# Binding the strands and loops of a bacterial DUF4399 protein

How does a helix grip a surface that is partly greasy and partly charged? On this bacterial DUF4399 domain-containing protein, β-strands display leucine and valine beside polar side chains, and the neighbouring loops are rich in acids. A binder must cover the nonpolar groups while replacing the hydrogen bonds that polar groups give up with water.

The target sequence: MFMRRIILVASLGSISLASCGGEERGRTPASMSAGEHSGPPQVLIVEPADGDTVVGPAVTVRLQAHGLAIVPAGDTTPNSGHHHLFLDRDITPAGTPIPTEPGHIVHLGTGGDTYTFDSVAPGPHRLIAVVGDAVHVPLNPWVVDTVHFVVRAP

The starting design, a three-helix minibinder of 63 residues: QRYTLAQLEEAFERYMEGLGQEGHAAFLRWLRRELGEERARQFEVSFVLKYRAWRRQRRAAAQ

The predicted pose of the binder on its target:
């Protein structure tokens, strides 16, 4: 039924045809950000967004980084790192490798930018994303982002 | 589907009007579906930042 996607908030499919050829440069609009390697290093938690309520128990995290390259652990390329996540935990001290703690502190050591926590309790949570170097030490200065979200039961 | 930035911004605003704070997540799911994951990634950062600005304005107004 084609009307499912129209039902509520916006019949956004009906807007689709106003676009023209200018989008072949369809990269981030100038007001939105520099390209992935321009500007100061930055990480953003795209999902869950700050203030979200998500249906648990699984919580999928999506990240994006700018101003540096995201590479696998062990790669010493200048201006690069890989993602680390702290769910309901504080960032460990600067200058030391980030530990692992199942369900709470995770290394995205393959250079990925998506991770799912499988069993997150209902209630409020805090998530911190940190970029660490080849040996899991947080970059200096820190490249971090923090969101707070709520999990509700199915 | 091909969209201009202005059309995507209008879609975002309609999602926020219709669903409030939950509109952001719904907009991102729609965006990924309409453009595919790869192209949607090009816009996601901008809309995360727009959402955070929207949240800041609401928190400031509540004080």

Every structure described here, and every gain, loss or lack of change, is estimated by computation rather than measured. Each candidate is compared with the reference, the best design up to that point. Mutations always refer to the binder.

## Helix 3 and the target's strands

Ala25→Leu/Phe43→Gln/Val45→Ser is likely a wash for affinity. Val45 lies against the target's Leu44, Gln64 and His66. Serine gives up the leucine but hydrogen-bonds to the other two, apparently trading nonpolar contact for polar. On helix 2, Leu25 reaches the target's Glu47, Ala49 and Asp52, where alanine only grazed Asp52. Position 43 stays unengaged, and the starting design remains the reference.

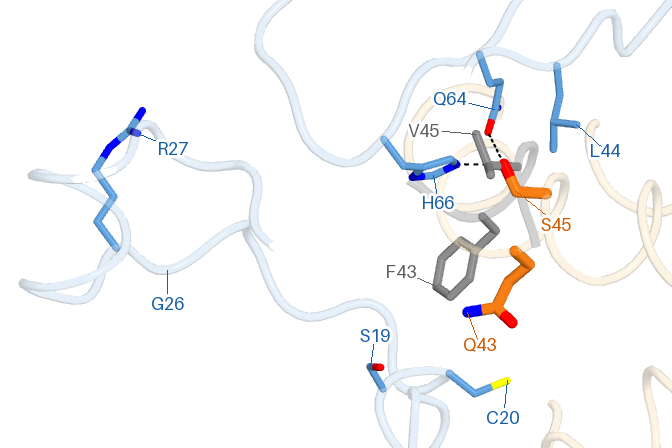
Val45→Ser and Phe43→Gln, with old side chains in gray, new ones in orange and target residues, including Leu44, Gln64 and His66, in blue. Each close-up shows one of several predicted models, with close polar atoms joined by dashes; a bond that most other predictions lack is treated as absent in the text.

Provided Tyr15→Gln/Glu37→Arg is present, the binder's hold is predicted to loosen. No reliable binding arrangement emerges, so we can reason only from the old contacts. Glu37, on helix 3, forms a salt bridge with the target's Arg62, which an arginine would presumably repel. Tyr15 has no lasting target contact, though it may support the fold.

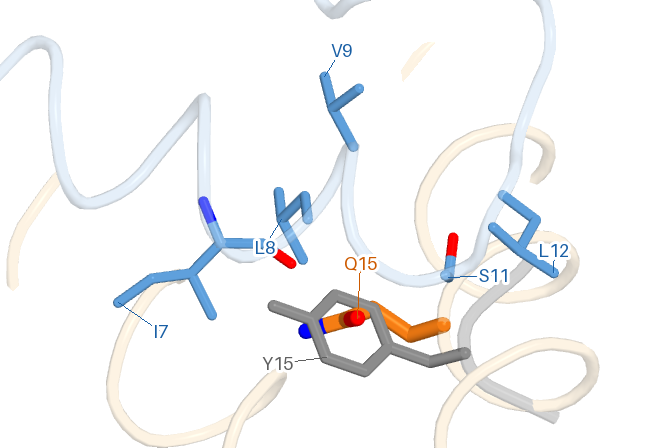
Tyr15→Gln, shown with target residues Ile7, Leu8, Val9 and Leu12.

Predicted affinity after Glu37→Lys/Arg41→Glu: reduced. The model again cannot place the binder with confidence. Both mutations reverse a paired charge, since Glu37 faces the target's Arg62 and Arg41 faces its Asp113. Two attractions plausibly become repulsions.

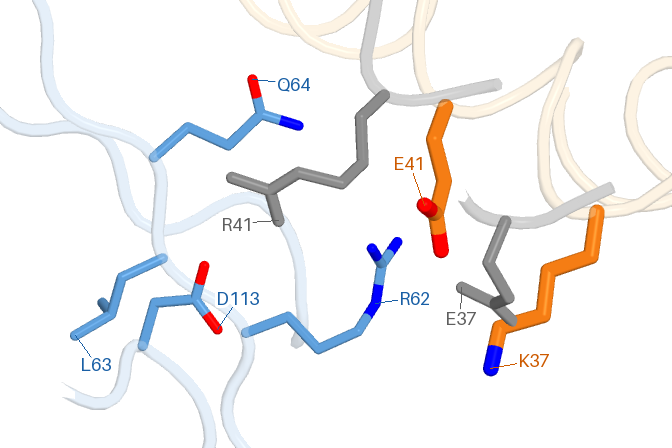
Arg41→Glu and Glu37→Lys, shown with the target's Arg62, Gln64 and Asp113.

Val45→Ser/Ser46→Tyr is likely an improvement. Ser45 again hydrogen-bonds to the target's Gln64 and His66. Position 46, previously idle, now lays a ring against the target's Pro29 and Met32 as the binder repositions. Proline offers a good surface for an aromatic ring, and Ser45 brought no net gain in its earlier company, so tyrosine is a plausible contributor, though it is not tested alone. This candidate becomes the reference.

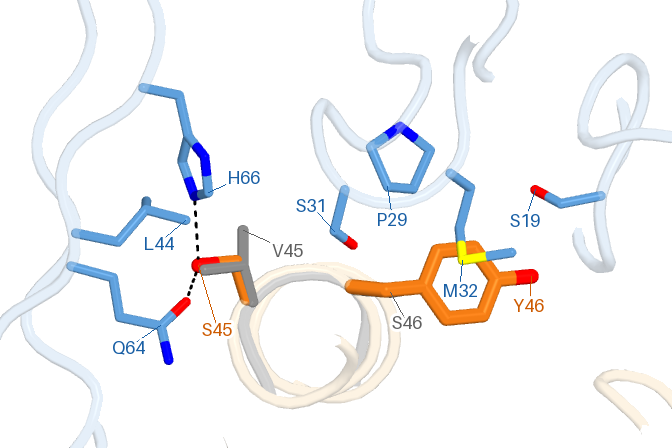
Val45→Ser and Ser46→Tyr, with the old binder overlaid on the new pose, near the target's Pro29, Met32, Gln64 and His66.

## The flanking helices and the middle of helix 3

With Gln7→Met/Glu10→Ile/His24→Trp, the predicted hold loosens sharply. No dependable complex is found. Gln7, on helix 1, has no regular partner, Glu10 brushes the target's Ile6, and His24, on helix 2, brushes its Ala49. Tryptophan could crowd that spot, but such faint contacts do not explain so large a loss.

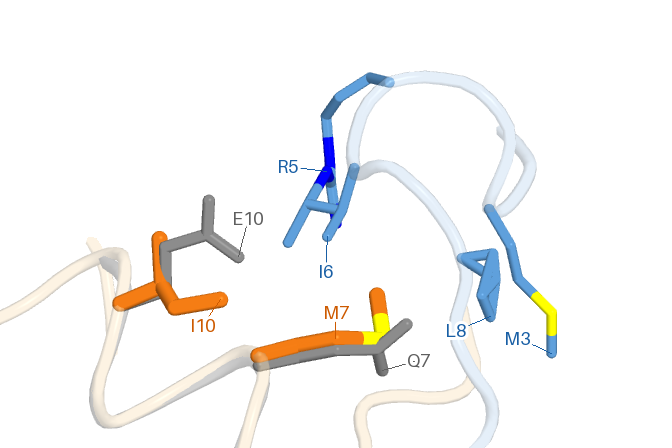
Glu10→Ile and Gln7→Met, overlaid on the reference pose beside the target's Met3, Arg5, Ile6 and Leu8.

Computed affinity after Ser45→Tyr/Lys50→Phe: reduced. Tyr45 covers the target's Leu44 and His66 and hydrogen-bonds to its Gln42, but serine's bonds to Gln64 and His66 disappear. The binder shifts, with the formerly free position 50 now touching the target's Ile6 and Ala10, and His24 settling against its Ala49. The added surface seems not to repay the lost hydrogen bonds.

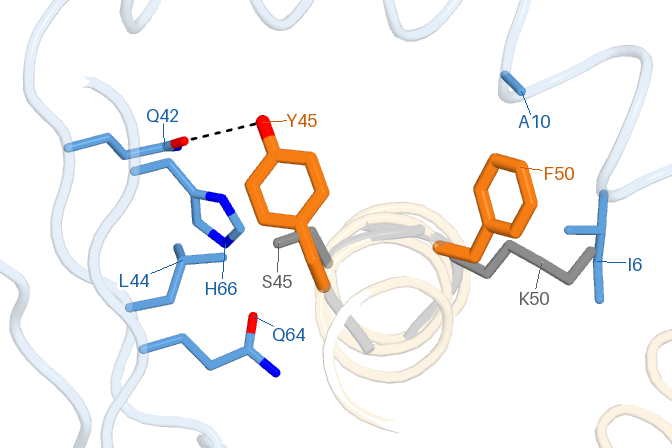
Ser45→Tyr and Lys50→Phe, with the old binder overlaid on the new pose, near the target's Ile6, Ala10, Gln42, Leu44 and His66.

Glu9→Phe/Tyr46→Glu is likely a large setback. The binder's placement becomes uncertain. Glu9 has no target partner to lose, whereas Tyr46 covers the target's Pro29 and Met32. A carboxylate prefers water and probably makes a poor substitute against those nonpolar side chains.

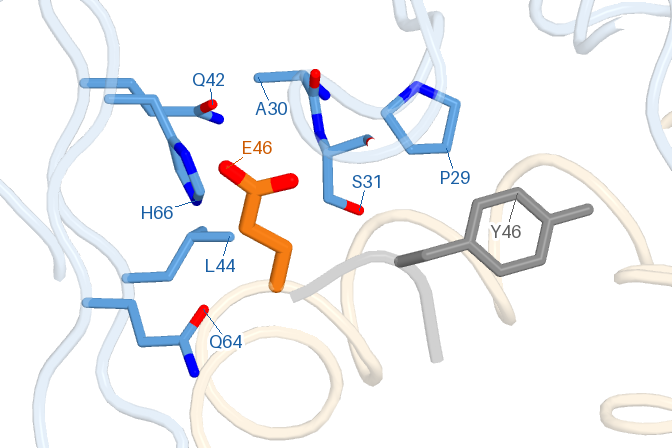
Tyr46→Glu, overlaid on the reference pose near the target's Pro29, Ala30 and Ser31.

Given Gln42→Glu/Ser45→Pro/Tyr46→Ser, the hold is expected to loosen greatly. No convincing arrangement remains. Proline lacks both the hydroxyl that binds the target's Gln64 and His66 and the backbone NH that a helix needs. Serine at 46 also removes the ring from the target's Pro29 and Met32. Gln42 has no contact to forfeit.

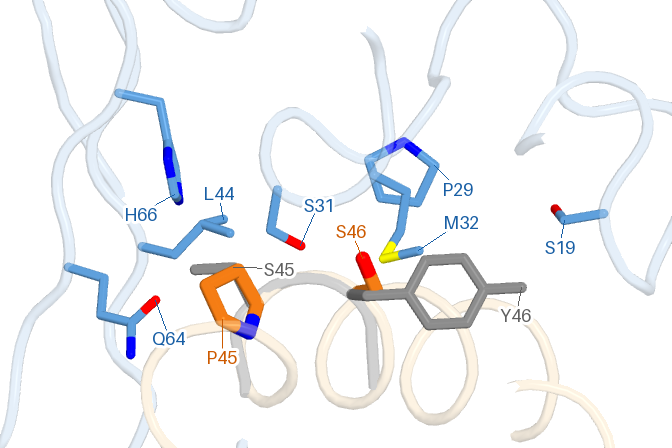
Ser45→Pro and Tyr46→Ser, overlaid on the reference pose with the target's Pro29, Met32, Gln64 and His66.

Predicted affinity after Gln42→Glu/Phe43→Tyr: improved. Neither original residue engages the target consistently. After a shift, Tyr43 rests on the target's Pro29, Glu42 skims its Pro29 and Ser33, and Ser45 also reaches its Met32. Better coverage of this patch may explain the gain. Glu42 also belonged to the previous candidate, which suggests that the two other mutations caused that loss. Both changes enter the reference.

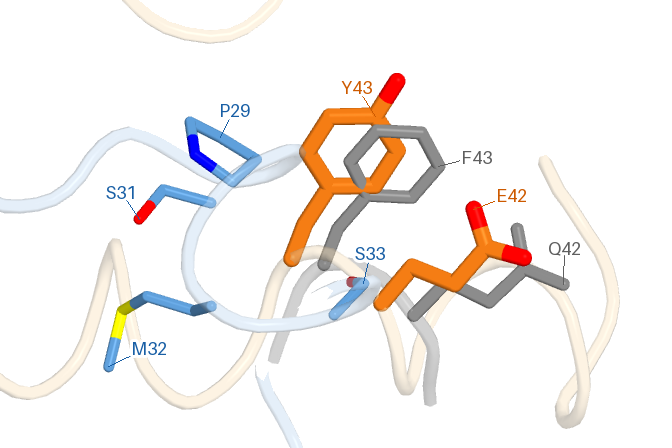
Gln42→Glu and Phe43→Tyr, shown with the target's Pro29, Ser31, Met32 and Ser33.

## Around the target's Gln64 and Val46

Glu37→Lys/Arg41→Gln/Ser45→Tyr is likely a major setback. The complex cannot be modelled reliably. Lysine sets a positive charge against the target's Arg62, glutamine cannot form a salt bridge with its Asp113, and tyrosine replaces the small hydroxyl-bearing residue at its Gln64 and His66. Any of these could contribute.

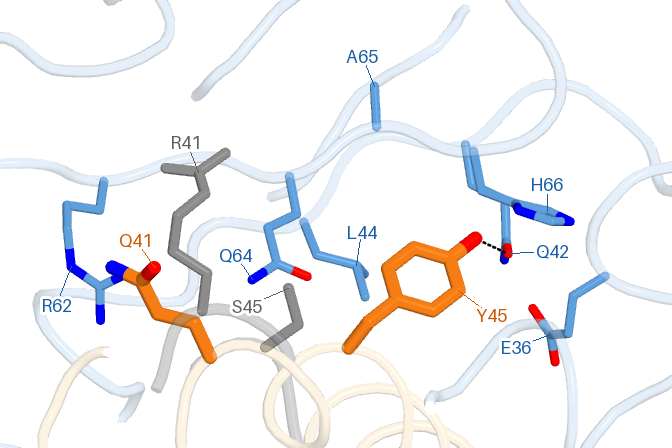
Ser45→Tyr and Arg41→Gln, shown with the target's Leu44, Arg62, Gln64 and His66.

Provided Tyr43→Thr/Val48→Leu is present, the modelled hold weakens greatly. The binder has no well-defined position. Threonine removes the ring on the target's Pro29, while leucine lengthens a side chain already touching the target's Val46. Even a conservative substitution can overfill a close fit, although its effect here cannot be separated from the loss of tyrosine.

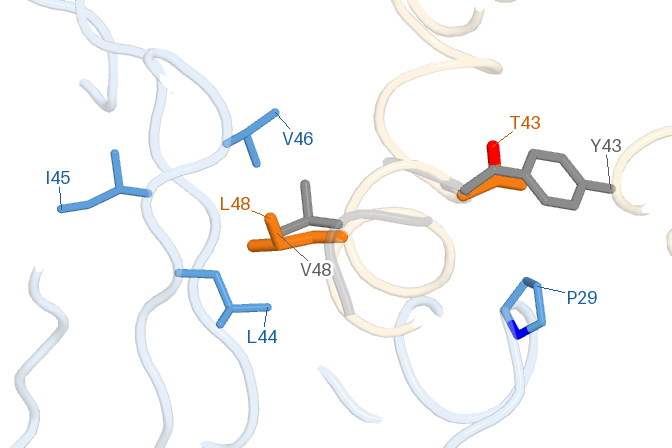
Val48→Leu and Tyr43→Thr, overlaid on the reference pose with the target's Pro29, Leu44, Ile45 and Val46.

Expected affinity after Gly18→Ala/His24→Gln/Arg41→Tyr: improved. Tyr41 keeps the backbone hydrogen bond to the target's Gln64, adds side-chain packing there, and replaces the salt bridge to its Asp113 with a hydrogen bond. Positive charge is therefore dispensable at this position. Gln24 sits more firmly on the target's Ala49, and as the binder adjusts, Arg52 bonds to the backbone of the target's Ile45. Ala18 has no target partner but may stabilize helix 1. The three share the credit and are carried forward together.

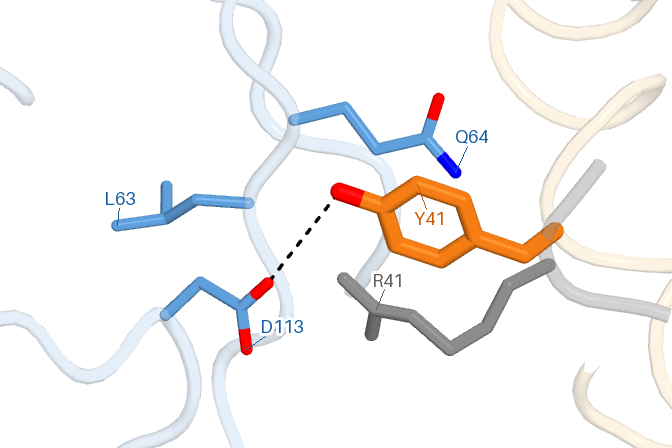
Arg41→Tyr, shown with the target's Leu63, Gln64 and Asp113.

## The acidic loops and the edges of the site

Glu42→Lys/Arg55→Val is likely a severe setback. No trustworthy placement is found. Arg55, late in helix 3, lies against the target's Asp50, pairs with its charge and hydrogen-bonds to its backbone. Valine is too short and nonpolar to take over. Glu42 has no persistent contact in this reference, so the effect of reversing its charge is unclear.

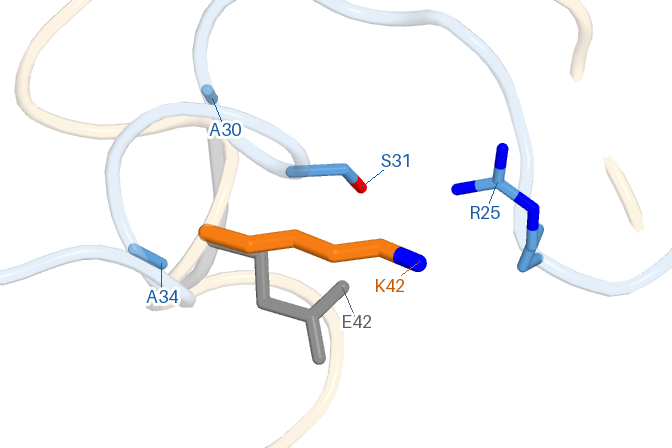
Glu42→Lys, overlaid on the reference pose near the target's Arg25, Ala30, Ser31 and Ala34.

With Glu13→Asp/Ala25→Ser, the binder's grip is predicted to stay about the same. Position 13 remains unengaged, while Ser25 turns a glancing contact with the target's Asp52 into a hydrogen bond. Such a bond may gain little over those that water already supplies. The reference stands.

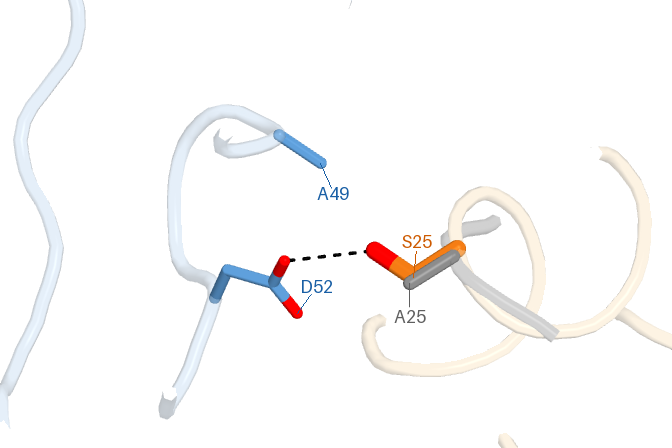
Ala25→Ser, with the old binder overlaid on the new pose, beside the target's Ala49 and Asp52.

Modelled affinity after Arg2→Tyr/Gln24→Phe: reduced. Arg2, in the binder's opening loop, hydrogen-bonds to the backbone of the target's Glu24, and tyrosine loses that link. Phe24 touches the target's Ala49 as glutamine does, finding no extra partner. The missing bond is a reasonable explanation, though the ring may also contribute.

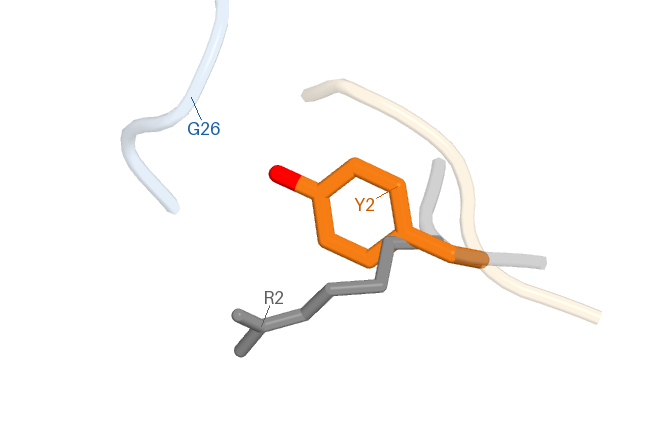
Arg2→Tyr, with the old binder overlaid on the new pose, near the target's Gly26.

Tyr41→Gly/Glu42→Val is likely a large setback. The model settles on no dependable arrangement. Glycine removes the side chain that contacts the target's Gln64 and Asp113. Position 42 has no contact to lose, but both new residues favor helices less than those they replace, so helix 3 may also suffer.

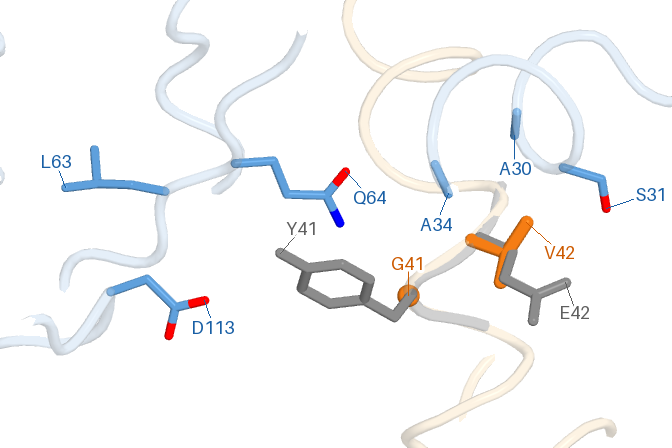
Tyr41→Gly and Glu42→Val, overlaid on the reference pose with the target's Ser31, Gln64 and Asp113.

Provided Leu5→Arg/Arg39→Gln/Arg55→Val is present, the hold is predicted to slacken greatly. Leu5, on helix 1, nestles against the target's Thr28 and Pro29, but arginine does not. Val55 loses every contact with the target's Asp50, and position 39 remains free. The displaced binder also loses the bond from Gln21 to the backbone of the target's Gly51, and Tyr46 leaves the target's Pro29. Releasing two anchors seems to unsettle the wider interface.

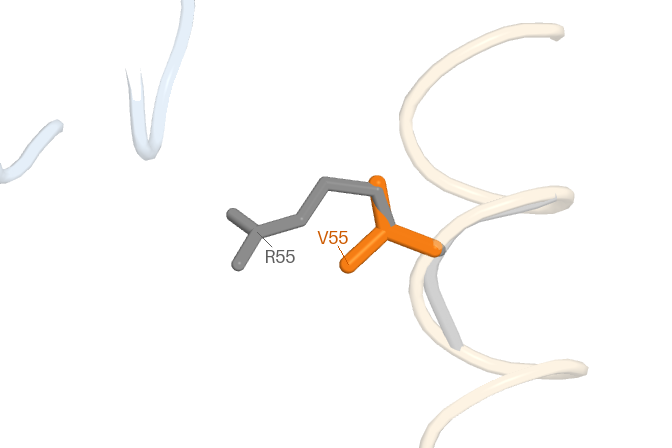
Arg55→Val, with the old binder overlaid on the new pose and no target residue close enough to draw.

## What this target wants

The best design is the reference established by Gly18→Ala/His24→Gln/Arg41→Tyr, which also carries Gln42→Glu/Phe43→Tyr/Val45→Ser/Ser46→Tyr. It is predicted to bind far better than the start, with a confidently modelled interface.

Its sequence: QRYTLAQLEEAFERYMEALGQEGQAAFLRWLRRELGEERAYEYESYFVLKYRAWRRQRRAAAQ

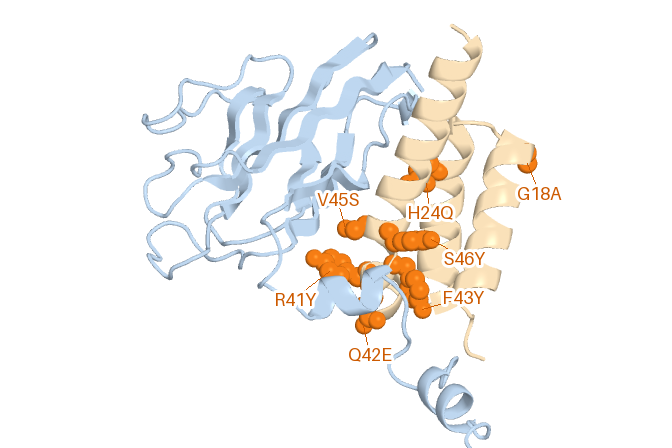
The final complex, with the target in pale blue, the binder in pale orange and side chains that differ from the start as orange spheres.

The predictions favor an interface carried mainly by helix 3. Tyr41, Glu44 and the small Ser45 bond to the target's Gln64, with Tyr41 also reaching its Asp113 and Ser45 its His66. Nonpolar Val48 and Leu49 cover the target's Val46 and Leu44, while Tyr46 and Leu5 cover its Pro29. Tyrosine at 43 is also favored, though its contact does not persist in the final model.

Around this core, the models favor complementary charge: the binder's Arg32, Arg52 and Arg55 pair with the target's Glu47, Asp145 and Asp50, respectively. Arg2, Gln21 and Tyr51 add hydrogen bonds to the target's backbone.

The predictions disfavor positive charge at 37, even though Glu37's salt bridge is absent from the final model. They also argue against tyrosine or proline at 45, aromatic rings at 24, and removing the side-chain chemistry of Tyr41, Tyr46 or Arg55. Because every candidate combines mutations, these preferences remain inferences about individual positions.